Interviewer: Which surface of the target does this nanobody cover?

Designer: A patch of strands and loops, with a helix alongside, on a histone deacetylase from Actinomycetes. All structures and binding outcomes here are computed rather than measured.

Interviewer: The target sequence is: MASAGYVWYAAYGSNLFARRLDYYRRGGNPPGTPRTYPGFRDPTPPRASRPLTLPGTIYFAWESPVWTGGVAFYADRPEAEWPAGTAARGYLLTVQQFEDLLAQEMYRVPGTGPRLDLAELTRHGSTRLGDGRYETLLRVADAAGYPVLTITSPWQPETVRLSKPSPRYLAMLAAGLRESHAWCTAEILAYLAELPGVHGFWPREDLCTAIRNY

The starting nanobody is: QVQLVESGGGMVQPGGSLRLSCAASGFTFSDYYMHWVRRAPGKGPEWVSTIDEDPDFKYYADSVKGRFTISRDNAKNTLYLQMNSLKPEDTALYYCAKNQGRNLPFRLKDLYWGQGTQVTVSS

Folding the sequences together gives this model.
């Protein structure tokens, strides 16, 4: 029989903070947002979680109606021009749970979203579910016999229009980084300050203020 | 004092194999992500592979996936790179590298680098 059908979901954005993932898992309406999440068909907690460092980088682009301003997207190849090493949180999910996460990211009901093609991800390292902002899957590693997957756009930081993230989004990332990586404010500031969409958009003092209180 | 000493390089024909080793001292090896980085003639540094501290997670550049395997022995403070199906474009000086901090993101310029070991792949 094939393996148990688990994958590591590597979250580098709002789902660094486990309470945010819980809205995808159990359903509900996060405070201050118009969206109600339907939840996973199987709301069992992830089998495991741990901090990860991915080899690529993140950049901030698009305009989020939930967060206002830019949100994070992962670029899978380290380049000398952009910082490498992305702080992420791995959650060990069943294939069905990961498909339900994808459905909710695509604003669809769990069970009506895309099916995960692990063979294609093994052969090609990526798969395109569509052209939308979170419709590209990347296989970034293998761990404990399971693939490590992340969700991003088909865009590249060199060609996409970068967007400044909001203070609220930065505060949420800071909360997630404190929870997942136990970073202090100085470490979070050092990580965020040089990223595309922050560097040159956020004065360092304002960035520090945005992340300090959380 | 942090020391990283690479060994196992040499000359090999295309399709051949080599195993690199890196002896680490001067820090708690088992607390850190470790990396292999290479520098080909006339080129800047290129990340090759990363392994977490446990280890549970191994990461590879696309150019080496399926051919190279990173591993570590925390009891012996040693990092390894098994290189199979070697190609002429794998010719480079290979460096063992350590994160400056335990769980900080890495950038190539911020890693602590060893002295390197030469790998040459040619007919």
């Amino acid at each position: 029989m094939a393996s148990a059908g688990y994958v590591w979901y590597a979250a580098y954005g709002s789902n660094l903070f486990a309470r945010r993932l819980d809205y995808y898992r159990r359903g509900g309406n996060p405070p201050g947002t118009p969206r109600t999440y339907p939840g996973f068909r199987d709301p069992t907690p992830p089998r495991a979680s741990r901090p990860l460092t991915l080899p690529g980088t993140i950049y901030f682009a698009w305009e989020s109606p939930v967060w206002t301003g830019g949100v994070a997207f992962y670029a899978d190849r380290p380049e000398a021009e952009w910082p490498a090493g992305t702080a992420a949180r791995g959650y060990l999910l069943t294939v069905q749970q990961f498909e339900d996460l994808l459905a909710q990211e695509m604003y669809r009901v769990p069970g009506t979203g895309p099916r995960l093609d692990l063979a294609e991800l093994t052969r090609h390292g990526s798969t395109r579910l569509g052209d939308g902002r979170y419709e590209t899957l990347l296989r970034v590693a293998d761990a404990a016999g399971y693939p490590v997957l992340t969700i991003t756009s088909p865009w590249q930081p060199e060609t996409v229009r970068l967007s400044k993230p909001s203070p609220r989004y930065l505060a949420m990332l800071a909360a997630g980084l404190r929870e997942s990586h136990a970073w202090c404010t100085a470490e979070i500031l050092a990580y965020l300050a040089e990223l595309p969409g922050v560097h040159g958009f956020w004065p360092r003092e304002d960035l520090c203020t945005a992340i300090r209180n959380y | 004092q942090v020391q990283l000493v690479e060994s196992g390089g040499g000359m090999v024909q295309p399709g051949g194999s080599l195993r690199l080793s890196c002896a680490a001292s001067g820090f708690t090896f088992s607390d850190y992500y470790m990396h292999w980085v290479r520098r080909a003639p006339g080129k800047g540094p290129e990340w090759v592979s990363t392994i977490d501290e446990d280890p549970d997670f191994k990461y590879y550049a696309d150019s080496v996936k399926g051919r190279f395997t990173i591993s570590r022995d925390n009891a012996k403070n040693t990092l390894y790179l098994q290189m199979n199906s070697l190609k002429p474009e794998d010719t480079a000086l290979y460096y063992c590298a350590k994160n400056q901090g335990r769980n900080l993101p890495f950038r190539l310029k911020d890693l602590y680098w060893g002295q390197g070991t030469q790998v040459t792949v040619s007919s």

Numbering runs sequentially along each chain, with no antibody scheme. How do they meet?

Designer: The binder's CDR2 lies over target R50, L52 and A143, while its CDR3 reaches G85, W183 and Y191. Each step mutates the template, meaning the best design so far, and is compared with it.

Interviewer: The first step is Y59I with F106A. Binder Y59 hydrogen-bonds to the backbone of target T53 and rests on L54, P55 and A141; binder F106 meets target T53, A84 and G85. Does the binder become less sticky?

Designer: Yes, it is predicted to be less sticky, so the template stays. No reliable pose emerges. Losing two aromatic rings may remove too much contact surface.

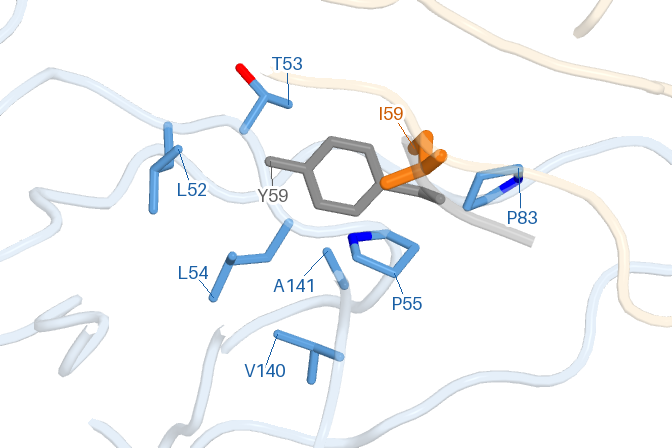
Y59I near target T53, L54, P55 and A141, with the old side chain gray, the new one orange and target residues blue. Dashes in these pictures mark polar contacts in a single prediction; the text follows the consensus of the predictions, so the two can differ.

Interviewer: Next come Y33D and L104R. Y33, in CDR1, lies against target T53 and bonds to its backbone; binder L104 contacts target W183 and E187. Is complex formation favoured or disfavoured?

Designer: Favoured, in the prediction, and this becomes the template. D33 only grazes target T53, and R104 grazes W183. Binder D56 loses its salt bridge to target R50, and binder F57 its contact with target V148. Arginine may suit the nearby acidic E187, but the contacts don't explain the gain.

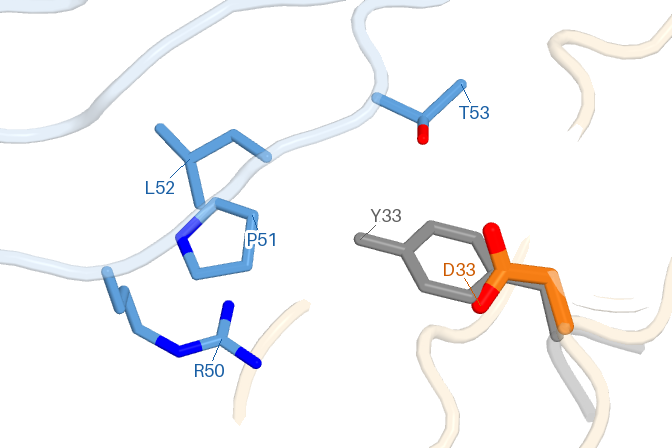
Y33D beside target R50, P51, L52 and T53.

Interviewer: Now D56V with L108I. Binder D56 brushes target D142, A143 and A144, while L108 has no lasting contact. Is this a weaker or stronger partner?

Designer: Weaker, it appears from the model, so neither mutation is kept. V56 settles on target A143, F57 regains target V148, and Y59 gains a hydrogen bond to the target's T53 backbone. These look helpful and leave the loss unexplained.

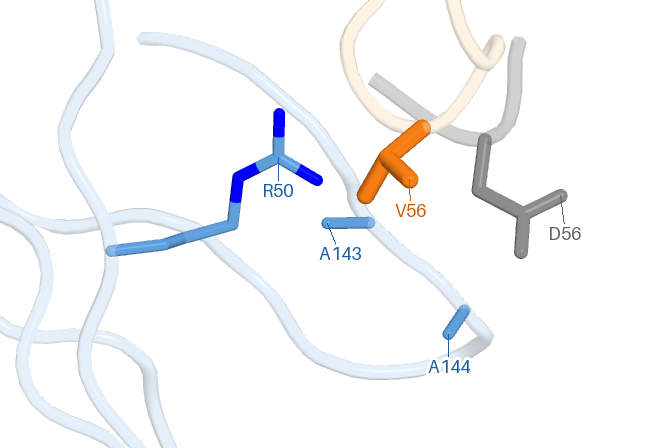
D56V with target R50, A143 and A144.

Interviewer: D33Y and D56I replace two aspartates that lightly touch the target, at T53 and around A143 respectively. What happens to binding?

Designer: It is expected to go down, and the template holds. Y33 rests on target T53 again, I56 covers A143, and F57 recovers V148. Added contact evidently isn't enough, and the cost can't be assigned to either mutation.

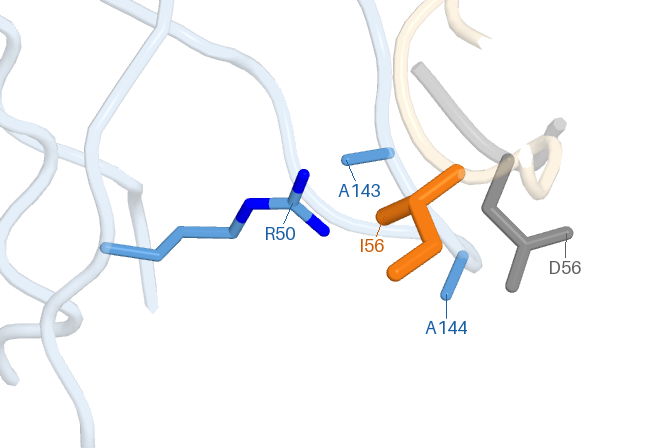
D56I with target R50, A143 and A144.

Interviewer: Take D33S with N103Y. Binder D33 skims target T53, and N103 has a backbone hydrogen bond to target W183. Do they push affinity up or down?

Designer: Neither direction, the prediction suggests, so the template stays. S33 makes no regular contact, Y103 lies on target P51, and binder D62 no longer sits near the like-charged target D76. Gains and losses may cancel.

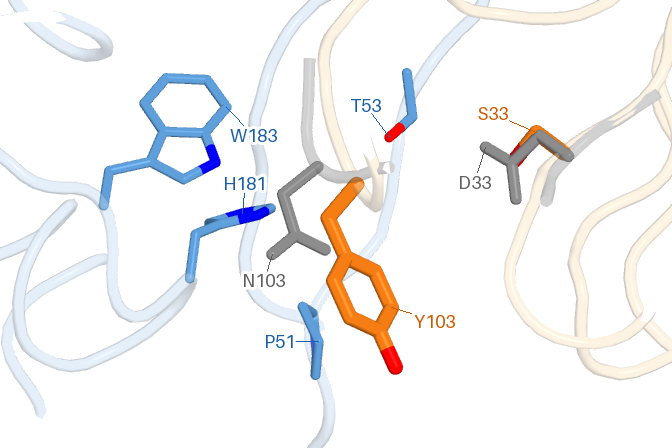
N103Y and D33S among target P51, T53, H181 and W183.

Interviewer: Then Y59D and P105I. In the template, Y59 contacts target P55 and A141, and P105 sits against target G85, W183 and Y191. Is the binder less sticky?

Designer: Yes, far less by prediction, and both are dropped. There is no dependable pose to inspect. A charge probably suits that nonpolar patch poorly, and removing proline may loosen CDR3.

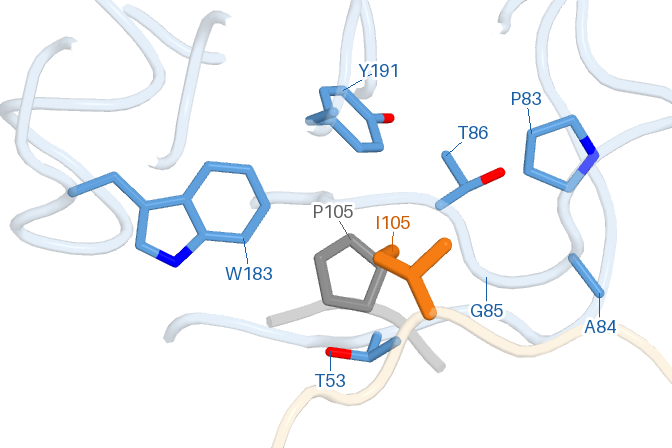
P105I near target G85, W183 and Y191.

Interviewer: What about Y59H with F106W? Y59 has those same contacts, while F106 lies on target G85 and shares a backbone hydrogen bond with it. Is the complex favoured or disfavoured?

Designer: Strongly disfavoured, as computed, leaving the template unchanged. The binder can't be placed with confidence. Both replacements are aromatic, so ring size or polarity may matter at one position or both.

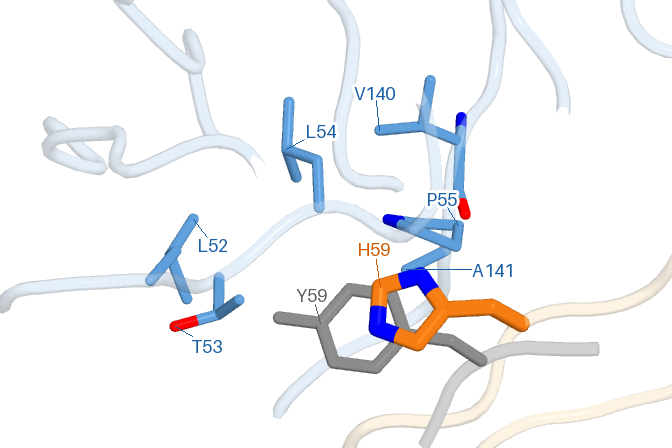
Y59H near target L54, P55, V140 and A141.

Interviewer: P105I now comes with R107L. P105 touches target G85, W183 and Y191, and R107 leans on target P83. A weaker or stronger partner?

Designer: A weaker one in the model, so it is set aside. L107 still reaches P83, but I105 keeps only Y191. Isoleucine may fit the proline's niche poorly, though the lost positive charge could also contribute.

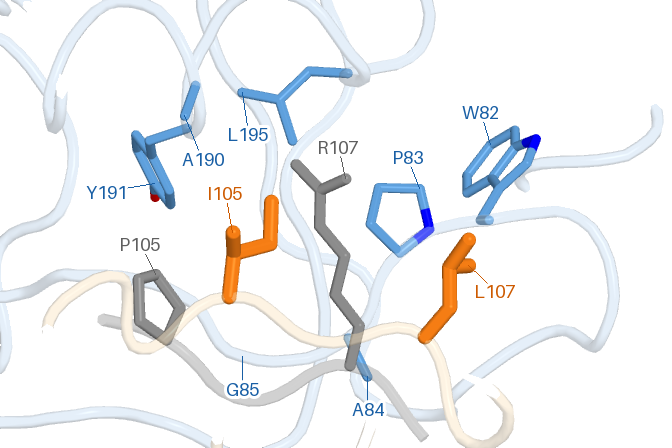
P105I and R107L with target P83, G85 and Y191.

Interviewer: N103G and P105L change the asparagine bonded to target W183 and that same proline. What happens to binding?

Designer: Predicted binding stays about level, and the template remains. G103 has no persistent contact, while L105 touches target G85 and Y191. Proline is thus replaceable in this setting, perhaps because leucine branches farther from the backbone than isoleucine, or because glycine lets the loop adjust.

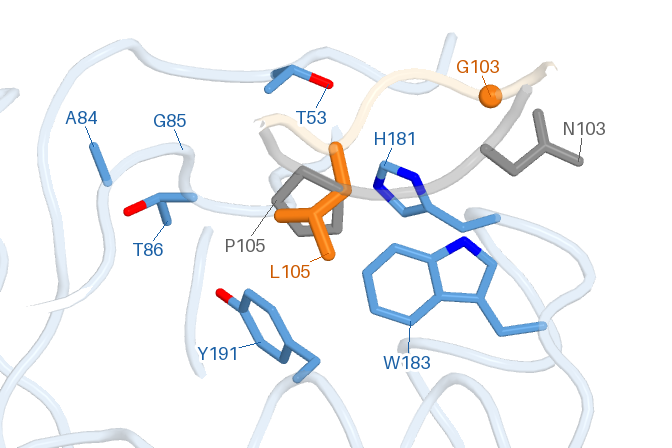
P105L and N103G with target G85, W183 and Y191.

Interviewer: I'd welcome your view on P105Y with R107S, replacing the proline against target G85, W183 and Y191 and the arginine on target P83. Is affinity pushed up or down?

Designer: Sharply down, in the prediction, so neither carries forward. No trustworthy pose results. Tyrosine may be too bulky for the niche, and serine too short to replace arginine's contact.

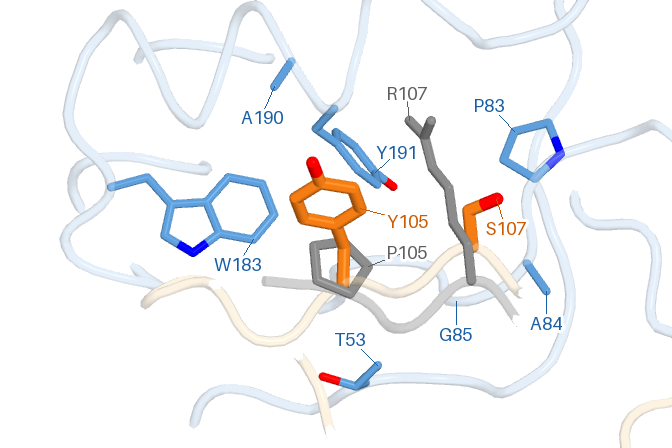
P105Y and R107S near target P83, G85, W183 and Y191.

Interviewer: Consider N103Y with P105V. Both old residues engage target W183, and the proline also meets G85 and Y191. Does the binder lose stickiness?

Designer: Yes, it is predicted to lose a great deal, and the template stands. The pose is uncertain. Since N103Y is tolerated alongside D33S, suspicion falls on valine, which branches near the backbone like isoleucine, or on the combination.

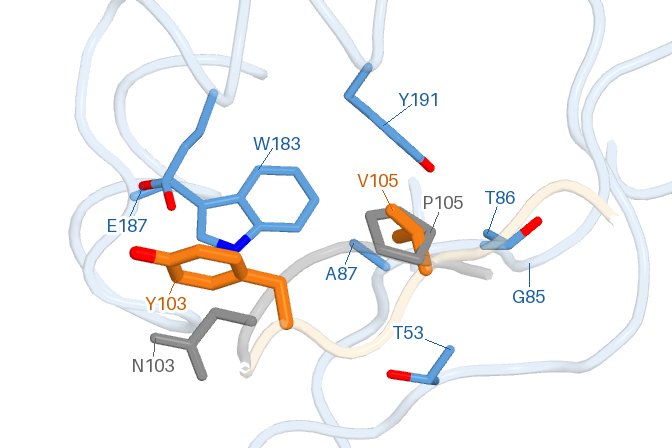
P105V and N103Y laid onto the earlier design's pose, near target G85, W183 and Y191.

Interviewer: Now F106Y with L108I. F106 rests on target G85, bonded backbone to backbone, and L108 has no stable contact. Is complex formation favoured or disfavoured?

Designer: Favoured, by the model, and both join the template. Y106 lies on target A84 and G85, with its backbone bond now to A84, and I108 just brushes target P78. The added hydroxyl may shift how the loop sits. L108I also appears in a losing pair, but neither mutation is tried alone.

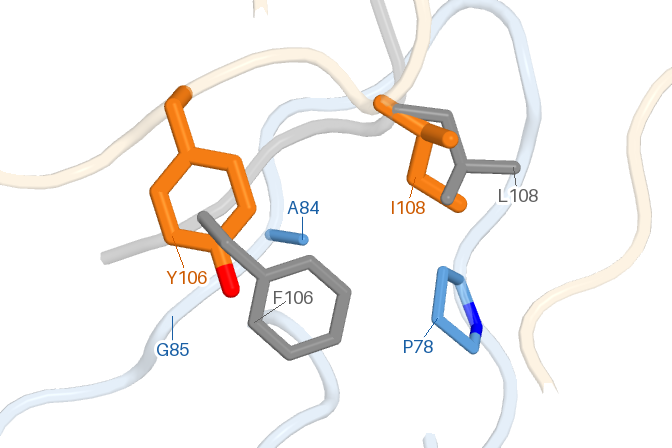
F106Y and L108I near target P78, A84 and G85, with the old binder laid onto the new pose.

Interviewer: D56V returns, with D110S. In this template D56 contacts target A144, while D110 has no consistent partner on the target. Is the variant weaker or stronger?

Designer: Weaker, it appears from the prediction, so both are left behind. V56 lies on target A143, and Y59 gains a hydrogen bond to the target's T53 backbone. The contacts don't account for the decline; D110 might help shape CDR3.

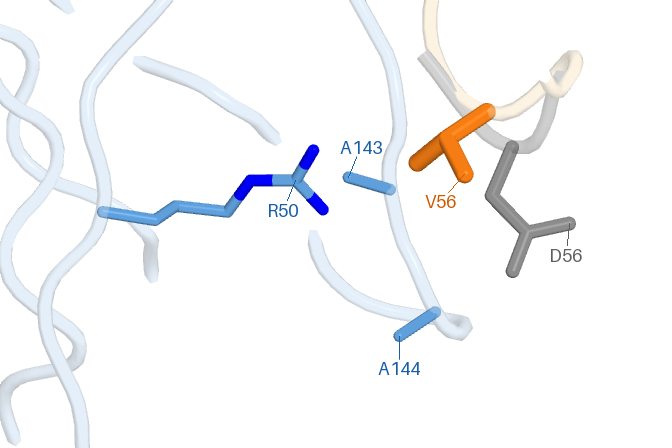
D56V beside target R50, A143 and A144.

Interviewer: And D56V with P55G? The binder's own P55 makes no sustained target contact, and D56 sits on target A144. What happens to binding?

Designer: It is expected to go up, making this the template. V56 again lies on target A143, and G55 has no steady contact. Valine makes that same contact in two losing variants, so glycine may free the CDR2 turn to accommodate it. The credit still belongs to the pair.

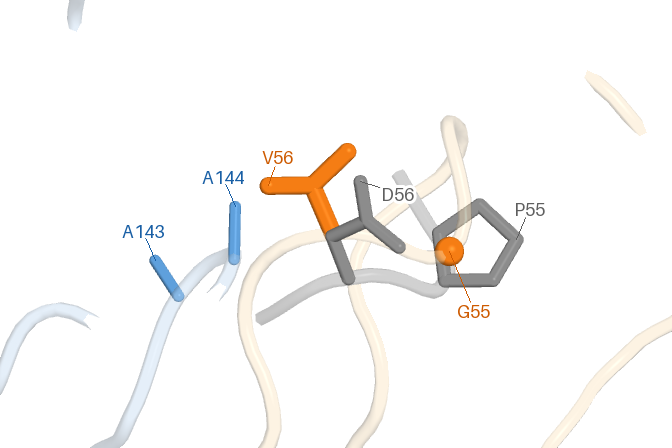
D56V and P55G beside target A143 and A144.

Interviewer: V56D and Y106F restore two starting residues. V56 touches target A143, and Y106 has its backbone bond to target A84. Does affinity move up or down?

Designer: Far down, as computed, so the template keeps V56 and Y106. No convincing pose is found. Aspartate and phenylalanine serve in earlier templates, which suggests their effect depends on neighbours such as binder G55 or I108.

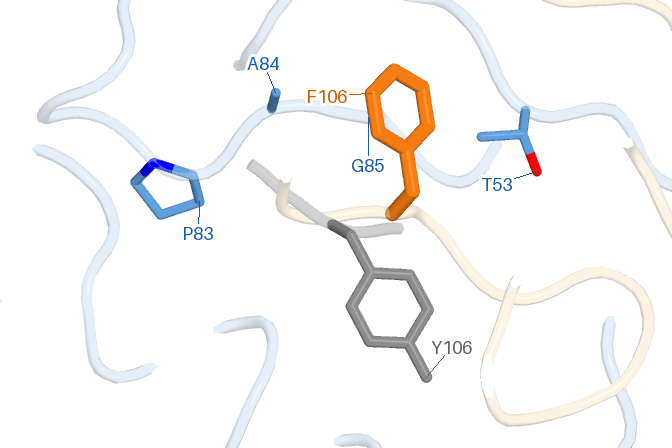
Y106F near target T53, P83, A84 and G85.

Interviewer: Take F57M with R107I. F57 nestles among target W8, R50, L52, A143 and V148, and R107 now lies against target E81. Is the binder less sticky?

Designer: Yes, much less in the model, and the template is retained. M57 keeps only target L52, I107 has no lasting contact, and the pose shifts. Binder V37 meets target W82 and V56 meets target R50, while Y59 loses target L54 and V140. Flexible methionine probably can't fill the site as a flat ring does, though arginine's loss may contribute.

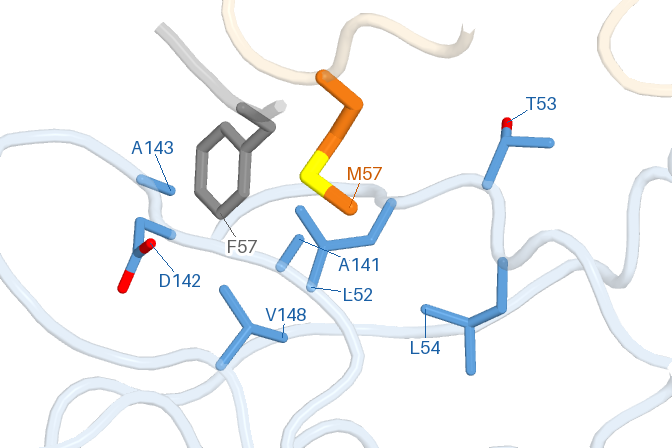
F57M near target L52, A143 and V148.

Interviewer: Then F57E with R104I. F57 occupies that same site, and R104 only skims target E187. Is the complex favoured or disfavoured?

Designer: Heavily disfavoured, by prediction, and neither is adopted. The binder takes a different pose, where E57 has no stable contact and I104 grazes target T53. A carboxylate is probably ill suited to the largely hydrophobic site, even with target R50 nearby, but R104I may share the blame.

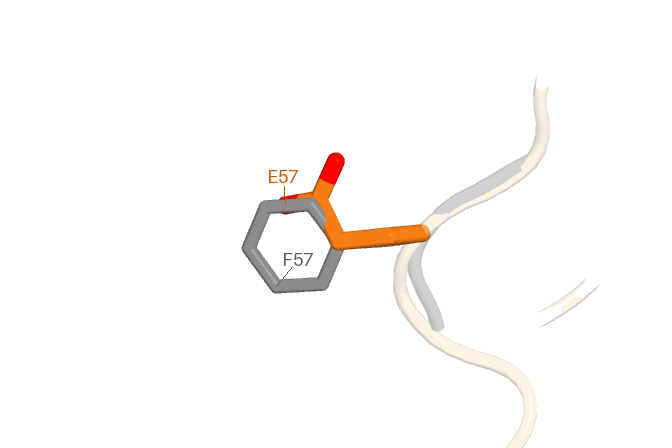
F57E with the old binder laid onto the new pose and no target residue close enough to draw.

Interviewer: Which design comes out best overall?

Designer: The one carrying Y33D, P55G, D56V, L104R, F106Y and L108I. It is predicted to bind far better than the start, with a confidently modelled interface. Its sequence is: QVQLVESGGGMVQPGGSLRLSCAASGFTFSDYDMHWVRRAPGKGPEWVSTIDEDGVFKYYADSVKGRFTISRDNAKNTLYLQMNSLKPEDTALYYCAKNQGRNRPYRIKDLYWGQGTQVTVSS

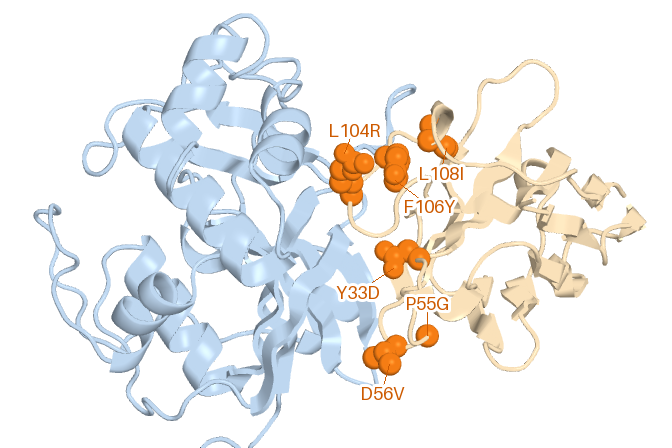
The whole final complex, target pale blue and binder pale orange, with side chains that differ from the start as orange spheres.

Interviewer: What does this target want from a binder?

Designer: The predictions favour two aromatic anchors in CDR2: F57 among target W8, R50, L52, A143 and V148, and Y59 across target L54, P55, V140 and A141. Around them, the binder's acidic D52 and D54 form salt bridges with target R50, and K58 bonds through its backbone to target D142, though none of those three is varied. Valine at 56 is favoured together with glycine at 55.

In CDR3, they favour proline at 105 against target Y191, with leucine tolerated alongside G103, and tyrosine at 106, bonded through its backbone to target A84. The binder's basic R107 and K109 meet target E81.

Because mutations come in pairs, the cautions are inferences: avoid acids or other replacements at 57 and 59, isoleucine, valine or tyrosine at 105, and removing the arginine at 107. Extra contacts alone don't ensure better predicted binding, so each side chain is best judged together with its loop.